# Designing a minibinder against PleD

A tryptophan, the only one in the target sequence shown here, lends its broad aromatic ring to a surface of helices and loops on the response regulator PleD from Pseudomonadota. We follow a 71-residue helical minibinder as substitutions are tried against this target, each round starting from the best design so far. All structures and binding outcomes here are predictions, with no measurements behind them.

Target sequence: MTIPKKILITDDDPINRKLVESLLKPNGYDIRSVESGQAALDAVDFDPPDLILLDLMMPGMDGFEVVRRLKADAATGRIPIVMLTALDDDGSRARLTSAGISVILTKPLDRWALQGCINQLLGGCHGIE

Starting binder: GPDEGLSGAQKRAKRKRRRDFIAIMEAIKQMIAEHKRNMKPGDKVEGRKIAMLIAQYNLVKKKFDEWLARQ

This is the structural model for those sequences.
């Protein structure tokens, strides 16, 4: 018996959301996606995911602010976050590391690296009864 | 052949991985084609999105070709 791990994708661009969903479709996750940082916070409050894939650059509430709010709340601070970012932002990497984010992937996304990071953060098969 | 010496489980995993690569590449190609059909002339935002999808396709294809070479 397996209950699929719940992955929340946060990205303001519907093309990016569809792309990430397509990259992960072979893995059988329960994938949900939202289009803004605020929608991500609302979704986490309503139905907490097992892991969040979070785009860094979004209009309004960006990925930095989403991370800050999630990590500040003990109820949500344990949810693993994988940051997805456009190429090469050394200052952003240092800032995210300081905020407790250890996994940052650059676009274009390497499906194998993405799958490996998700499996490692979720403990691979450890969630199977 | 390339499957000689593999267990049944190894053969199934190899076939699944090949199928997954192909399915991902086909999905990206469909997204590119759809956006090209709908793009208005001079739409720089859509042009950048298409370029990103092309870069994504090329990365997946590169990984697929590398994986095939190791089989």
């Amino acid at each position: 018996m397996t209950i699929p791990k719940k992955i929340l994708i946060t990205d303001d661009d519907p093309i990016n959301r569809k792309l990430v969903e397509s990259l992960l479709k072979p893995n059988g996750y329960d994938i949900r996606s939202v289009e803004s940082g605020q929608a991500a916070l609302d979704a986490v409050d309503f139905d907490p995911p097992d892991l969040i894939l979070l785009d860094l650059m979004m209009p309004g509430m960006d990925g930095f602010e989403v991370v800050r709010r999630l990590k500040a709340d003990a109820a949500t601070g344990r949810i693993p976050i994988v940051m997805l970012t456009a190429l090469d932002d050394d200052g952003s990497r240092a800032r995210l590391t300081s905020a407790g984010i250890s996994v940052i992937l650059t676009k274009p996304l390497d499906r194998w690296a993405l799958q490996g990071c998700i499996n490692q953060l979720l403990g691979g098969c450890h969630g199977i009864e | 052949g390339p499957d000689e010496g593999l267990s049944g489980a190894q053969k199934r995993a190899k076939r699944k991985r090949r199928r997954d690569f192909i399915a991902i590449m086909e999905a990206i190609k469909q997204m590119i084609a759809e956006h090209k059909r709908n793009m208005k002339p001079g739409d720089k935002v859509e042009g950048r999105k298409i370029a990103m999808l092309i870069a994504q396709y090329n990365l997946v294809k590169k990984k697929f070709d590398e994986w095939l070479a190791r089989q």

## Round 1: H35S and K63N

I'd call H35S with K63N a big winner for predicted binding. The starting design cannot be placed reliably on the target, but this variant can. Binder Asn63, on helix 2, hydrogen-bonds to target Asp110 and rests against target Trp112, while binder Ser35, on helix 1, only grazes target Ile15.

A neutral amide plausibly suits a spot between a carboxylate and an aromatic ring, though neither substitution is tested alone. Both carry forward.

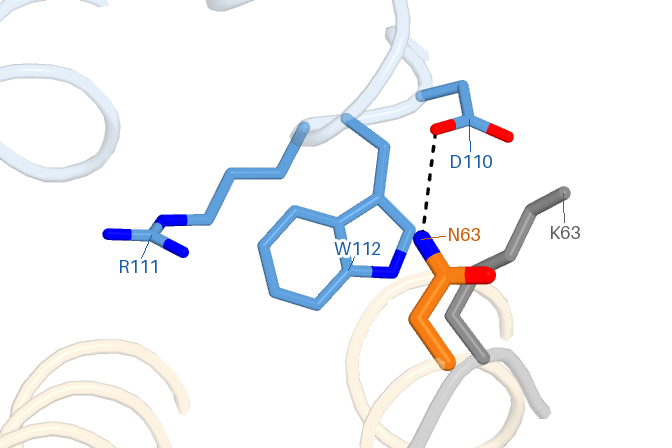
K63N beside target Asp110, Arg111 and Trp112, with the old side chain gray, the new one orange and target residues blue. Here and below, any dashes link polar atoms that lie close in one sampled model; the text counts only contacts that most of the models share.

## Round 2: I28F, Q56M and L59V

For the I28F, Q56M and L59V variant, predicted affinity declines sharply, and no reliable binding arrangement remains. Beforehand, binder Ile28 lies against target Leu19, and binder Leu59 against target Pro108 and Asp110. Binder Gln56 nestles among target Leu19, Pro108 and Leu109, hydrogen-bonding to the Leu109 backbone.

Methionine lacks the amide for that bond, though the bulkier phenylalanine or shorter valine could also spoil the fit. None is kept.

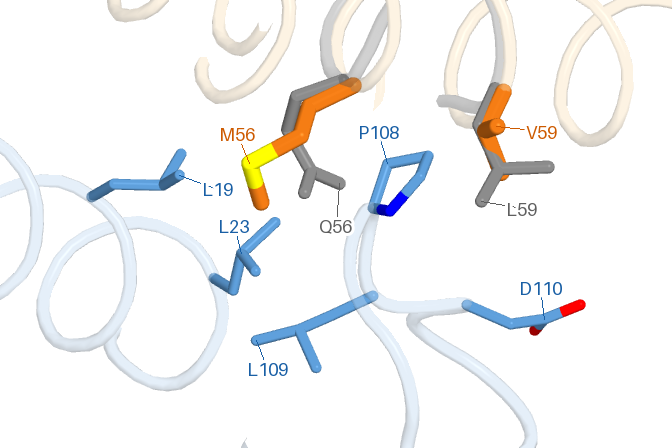
Q56M and L59V, overlaid on the earlier pose, near target Leu19, Pro108, Leu109 and Asp110.

## Round 3: K16G, I24V and N63E

When K16G, I24V and N63E are applied, modelled binding weakens greatly. Binder Gly16 loses the lysine's hydrogen bond to the target Pro26 backbone. Binder Ile24 fits against target Leu23, Pro26 and Arg111, whereas the smaller valine merely brushes Ser22 and Leu23.

Binder Glu63 still meets target Trp112 and bonds to the Arg111 backbone, but brings negative charge close to Asp110. Repulsion and lost packing may both contribute, and the set is dropped.

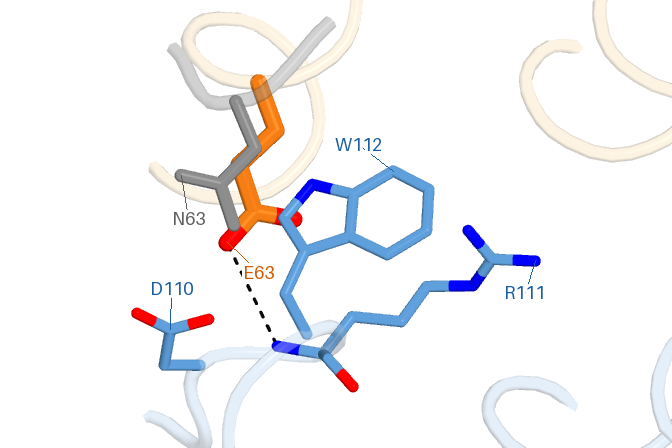
N63E beside target Asp110, Arg111 and Trp112.

## Round 4: K11R, I24E and M31L

In the K11R, I24E and M31L variant, the computed interaction is much weakened. Binder position 11 makes no lasting contact either way. Binder Glu24 keeps target Leu23 but loses Pro26 and Arg111, and binder Asn63 loses its bond to target Asp110 and its packing against Trp112. Meanwhile, binder Leu31 and Glu34 gain contact with target Ile15.

Putting a charge where isoleucine made nonpolar contacts is a likely cost. The round 1 design stays.

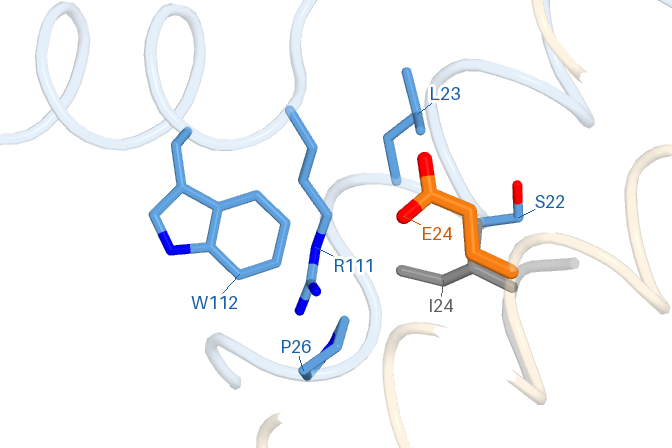
I24E near target Leu23, Pro26 and Arg111.

## Round 5: M31L

I'd call M31L alone a predicted winner for binding. On binder helix 1, Met31 touches target Lys18 and Leu19. Leucine keeps these and adds Ile15, which binder Glu34 now reaches too. The branched side chain seems to fit this nonpolar patch better, even though binder Asn63 loses its bond to target Asp110.

M31L carries forward, and suspicion for round 4 shifts to the other substitutions.

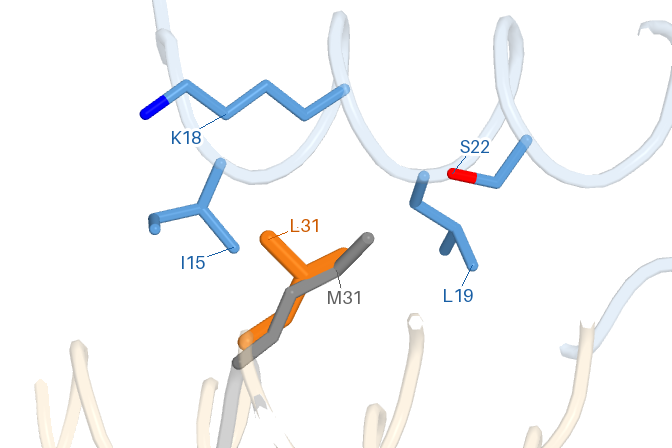
M31L among target Ile15, Lys18, Leu19 and Ser22.

## Round 6: L31W

For the L31W variant, predicted affinity declines. Tryptophan touches the same target residues as leucine, but contacts change elsewhere. Binder Glu34 leaves target Ile15, and binder Ile24 trades target Pro26 and Arg111 for Ser22.

Binder Phe21 gains target Arg111 and binder Asn63 regains its bond to target Asp110, apparently without compensating. The large ring may nudge helix 1 out of its best fit. Leucine stays.

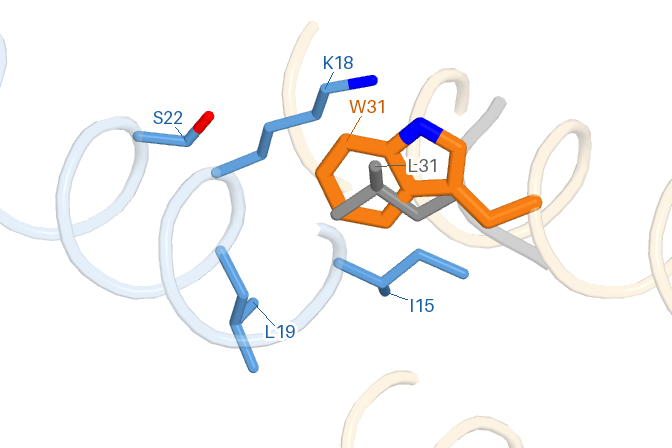
L31W among target Ile15, Lys18, Leu19 and Ser22.

## Round 7: I28R, K49A and Q56I

When I28R, K49A and Q56I are applied, binding is expected to weaken severely, and the binder finds no dependable placement. Arginine puts a charge where binder Ile28 meets target Leu19. Alanine cannot form binder Lys49's salt bridge to target Asp13, and isoleucine cannot supply binder Gln56's hydrogen bond to the target Leu109 backbone. Any of these could be responsible, and all are discarded.

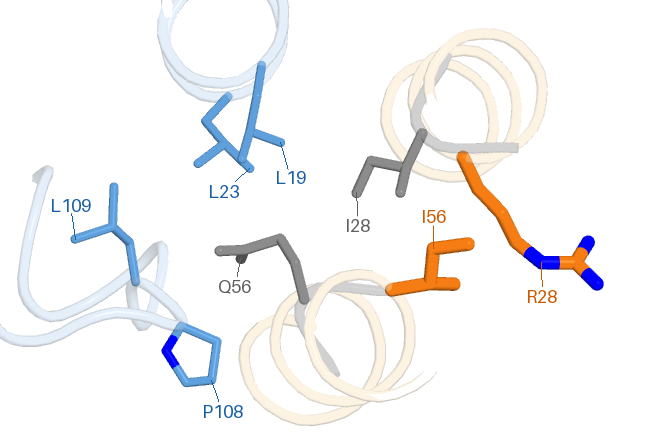
Q56I and I28R, overlaid on the earlier pose, near target Leu19, Leu23, Pro108 and Leu109.

## Round 8: A55K

In the A55K variant, the modelled interaction is roughly preserved. Binder Ala55, on helix 2, sits against target Pro108, and so does lysine. Perhaps the base of the side chain supplies the contact while the charged tip points into solvent. With no clear gain, alanine stays.

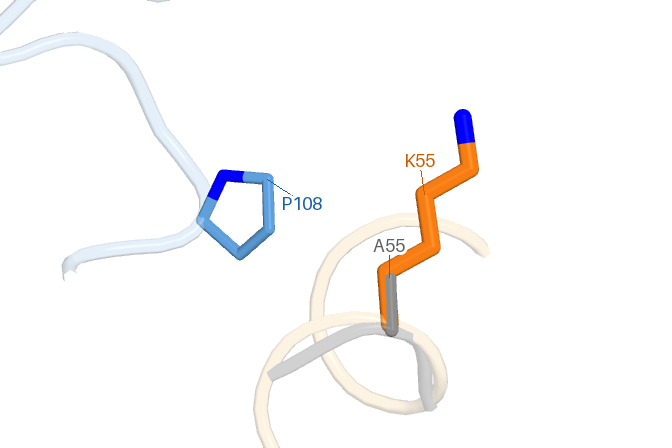
A55K beside target Pro108.

## Round 9: D20F, I24Y and A27S

I'd call D20F, I24Y and A27S together a heavy loser for predicted binding. Beforehand, binder Asp20 rests on target Pro26, binder Ile24 meets target Leu23, Pro26 and Arg111, and binder Ala27 skims target Ser22.

The new aromatic rings may crowd this stretch of helix 1, but the variant yields no trustworthy complex in which to check. It is set aside.

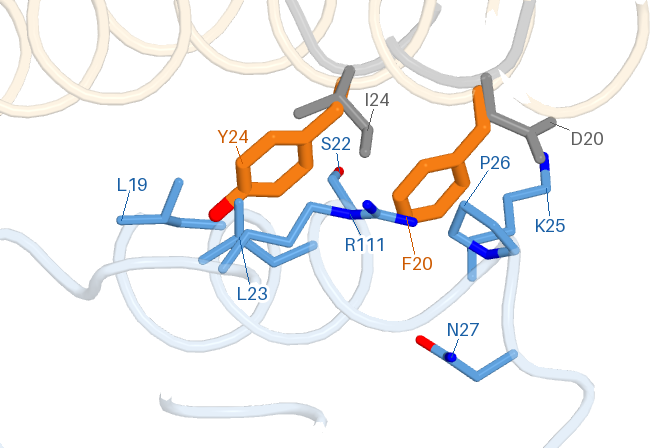
I24Y and D20F, overlaid on the earlier pose, near target Ser22, Leu23, Pro26 and Arg111.

## Round 10: D20I and K49H

For the D20I and K49H variant, computed affinity declines steeply, and the binder's placement becomes uncertain. Isoleucine replaces the binder aspartate beside target Pro26. Histidine, shorter than lysine and mostly uncharged, is a poor replacement in binder Lys49's salt bridge to target Asp13.

As in round 7, losing that bridge may matter, but its effect is not isolated. Neither substitution is kept.

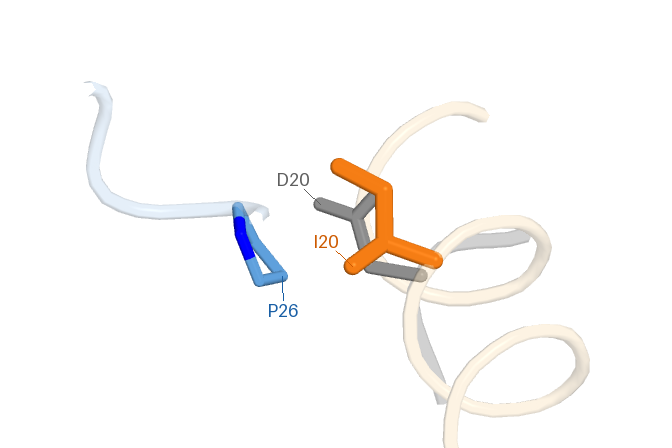
D20I, overlaid on the earlier pose, beside target Pro26.

## Round 11: L31T

When L31T is applied, predicted binding weakens greatly. Binder Leu31 covers target Ile15, Lys18 and Leu19, but threonine scarcely reaches Ile15, and binder Glu34 loses that contact too.

This substitution stands alone, so the loss belongs to it. Threonine is probably too short and polar to cover the patch, and leucine stays.

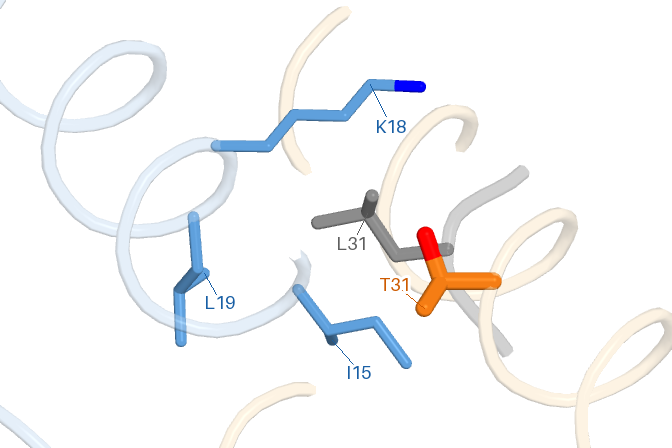
L31T near target Ile15, Lys18 and Leu19.

## Round 12: D20E, I22S and S35R

In the D20E, I22S and S35R variant, the computed interaction is strengthened. Where binder Ser35 only grazes target Ile15, arginine lies against it and forms a salt bridge with target Asp13. Binder Glu20 keeps the contact with target Pro26, and binder position 22 stays off the interface.

Elsewhere, binder Phe21 gains target Arg111, and binder Asn63 hydrogen-bonds to target Asp110 and the Arg111 backbone. Arginine's long stem and positive tip offer an appealing explanation, but credit belongs to the set, which carries forward.

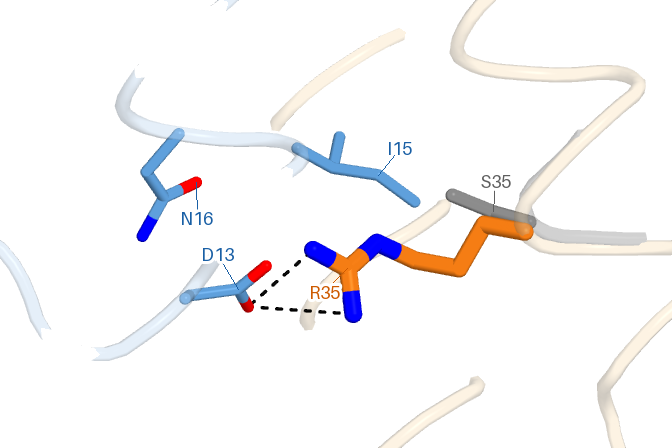
S35R near target Asp13, Ile15 and Asn16.

## Round 13: I28M, L31V and L59Y

I'd call I28M, L31V and L59Y a losing combination for predicted binding. The binder shifts: its Met28 meets target Ile15 instead of Leu19, and its Val31 retains only target Ile15. Binder Glu20, Phe21 and Ile24 lose target Pro26, Trp112 and Leu23, respectively.

There are gains too. Binder Tyr59 adds target Leu109 and a hydrogen bond to Asp110, binder Ile24 finds target Lys18 and Leu19, and binder Glu66 bonds to target Trp112. These apparently fail to repay the disturbed packing, and the set is dropped.

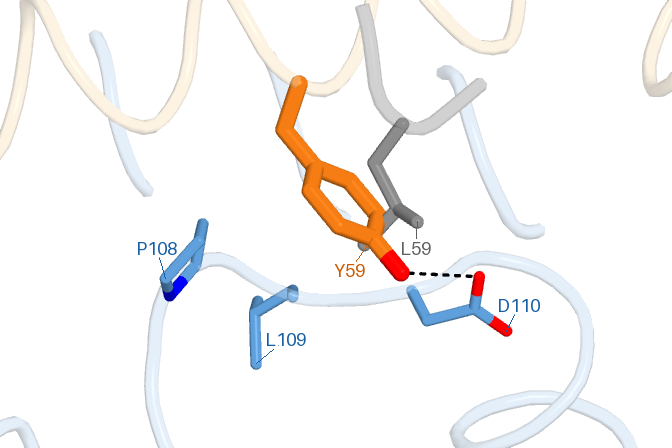
L59Y beside target Pro108, Leu109 and Asp110.

## Round 14: R17M and L53T

For the R17M and L53T variant, predicted affinity holds about steady. Binder Met17 leans on target Trp112 as arginine does, suggesting that this contact needs no charge. Binder Thr53 gives up leucine's contact with target Ile15 and only skims Leu19.

Binder Glu20 gains a salt bridge to target Arg111, and binder Arg35 a hydrogen bond to target Asn16. However, binder Ile28 leaves target Leu19, and binder Asn63 loses its backbone bond to target Trp112. Gains and losses may cancel, and neither substitution is kept.

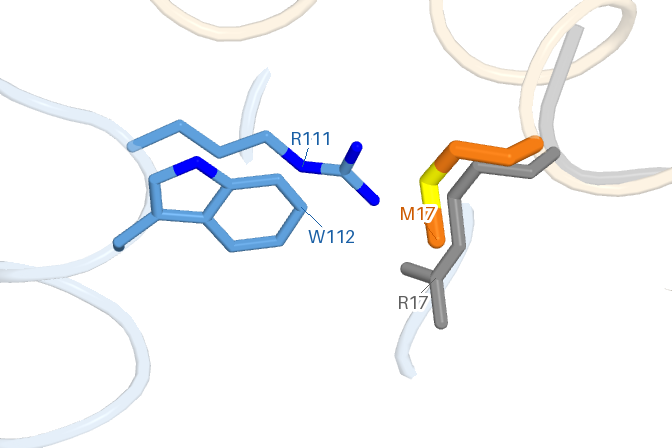
R17M beside target Arg111 and Trp112.

## Round 15: K40P

When K40P is applied, binding is expected to persist essentially unchanged. Position 40 lies in a binder loop, where neither residue makes lasting contact with the target. The loop seems to accommodate proline's restricted backbone, but lysine is retained.

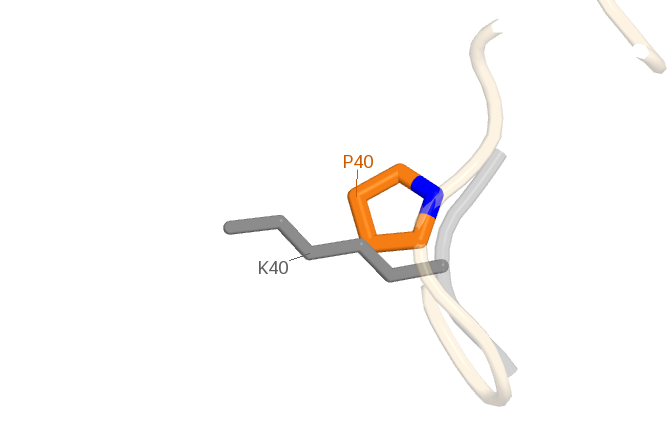
K40P, with no target residue close enough to be drawn.

## Round 16: K16R, I24E and A51K

In the K16R, I24E and A51K variant, the modelled interaction is weakened. Binder positions 16 and 51 have no persistent target contact before or after. Binder Glu24 keeps target Leu23 and forms a salt bridge with Arg111, but gives up packing against Pro26 and Arg111.

Binder Phe21 also loses target Arg111, and binder Asn63 loses hydrogen bonds with target Arg111 and Trp112. Together with round 4, this suggests that nonpolar fit matters more than charge pairing at position 24, though I24E is never tested alone. The set is dropped.

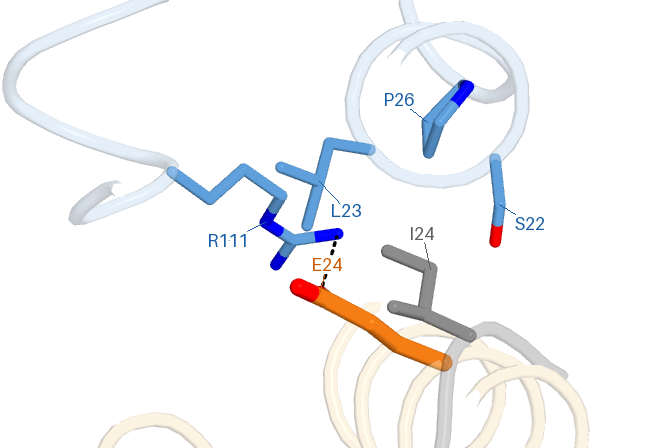
I24E near target Ser22, Leu23, Pro26 and Arg111.

## What this target wants from a binder

The best design overall comes from round 12 and is predicted to bind far better than the start, with a confidently modelled interface. Relative to the starting sequence, it carries D20E, I22S, M31L, H35R and K63N.

Final binder: GPDEGLSGAQKRAKRKRRREFSAIMEAIKQLIAERKRNMKPGDKVEGRKIAMLIAQYNLVKKNFDEWLARQ

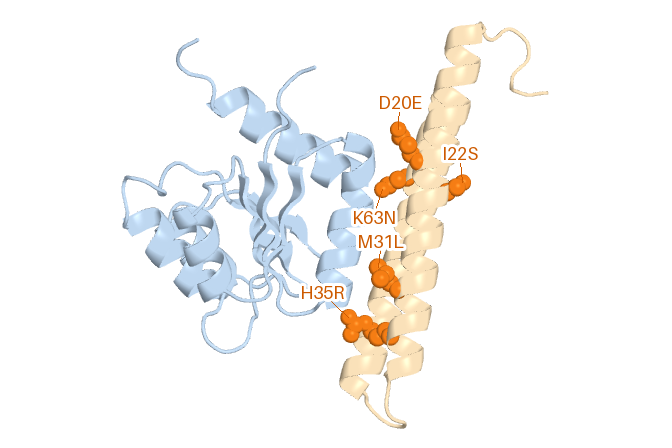
The final complex, with the target pale blue, the binder pale orange and side chains that differ from the start as orange spheres.

The predictions favor medium-sized aliphatic side chains along the target helix bearing Ile15, Leu19 and Leu23. The evidence is clearest at binder position 31, where leucine beats methionine and tryptophan and far outdoes threonine. Support for binder Ile24 and Ile28 comes from grouped substitutions.

Complementary charges border this patch: binder Arg35 and Lys49 pair with target Asp13, and binder Glu34 with target Lys18. Along the target stretch from Pro108 to Trp112, the favored design uses the amides of binder Gln56 and Asn63 for hydrogen bonding. Binder Met52, Ala55 and Leu59 cover target Pro108, while binder Arg17, Phe21 and Trp67 gather around target Trp112.

Lysine at binder position 55 and proline at 40 appear tolerated. The predictions argue against short or very bulky residues at binder position 31 and, more tentatively, against charge at 24 or 28, an acid facing target Asp110, and removing binder Lys49 or Gln56.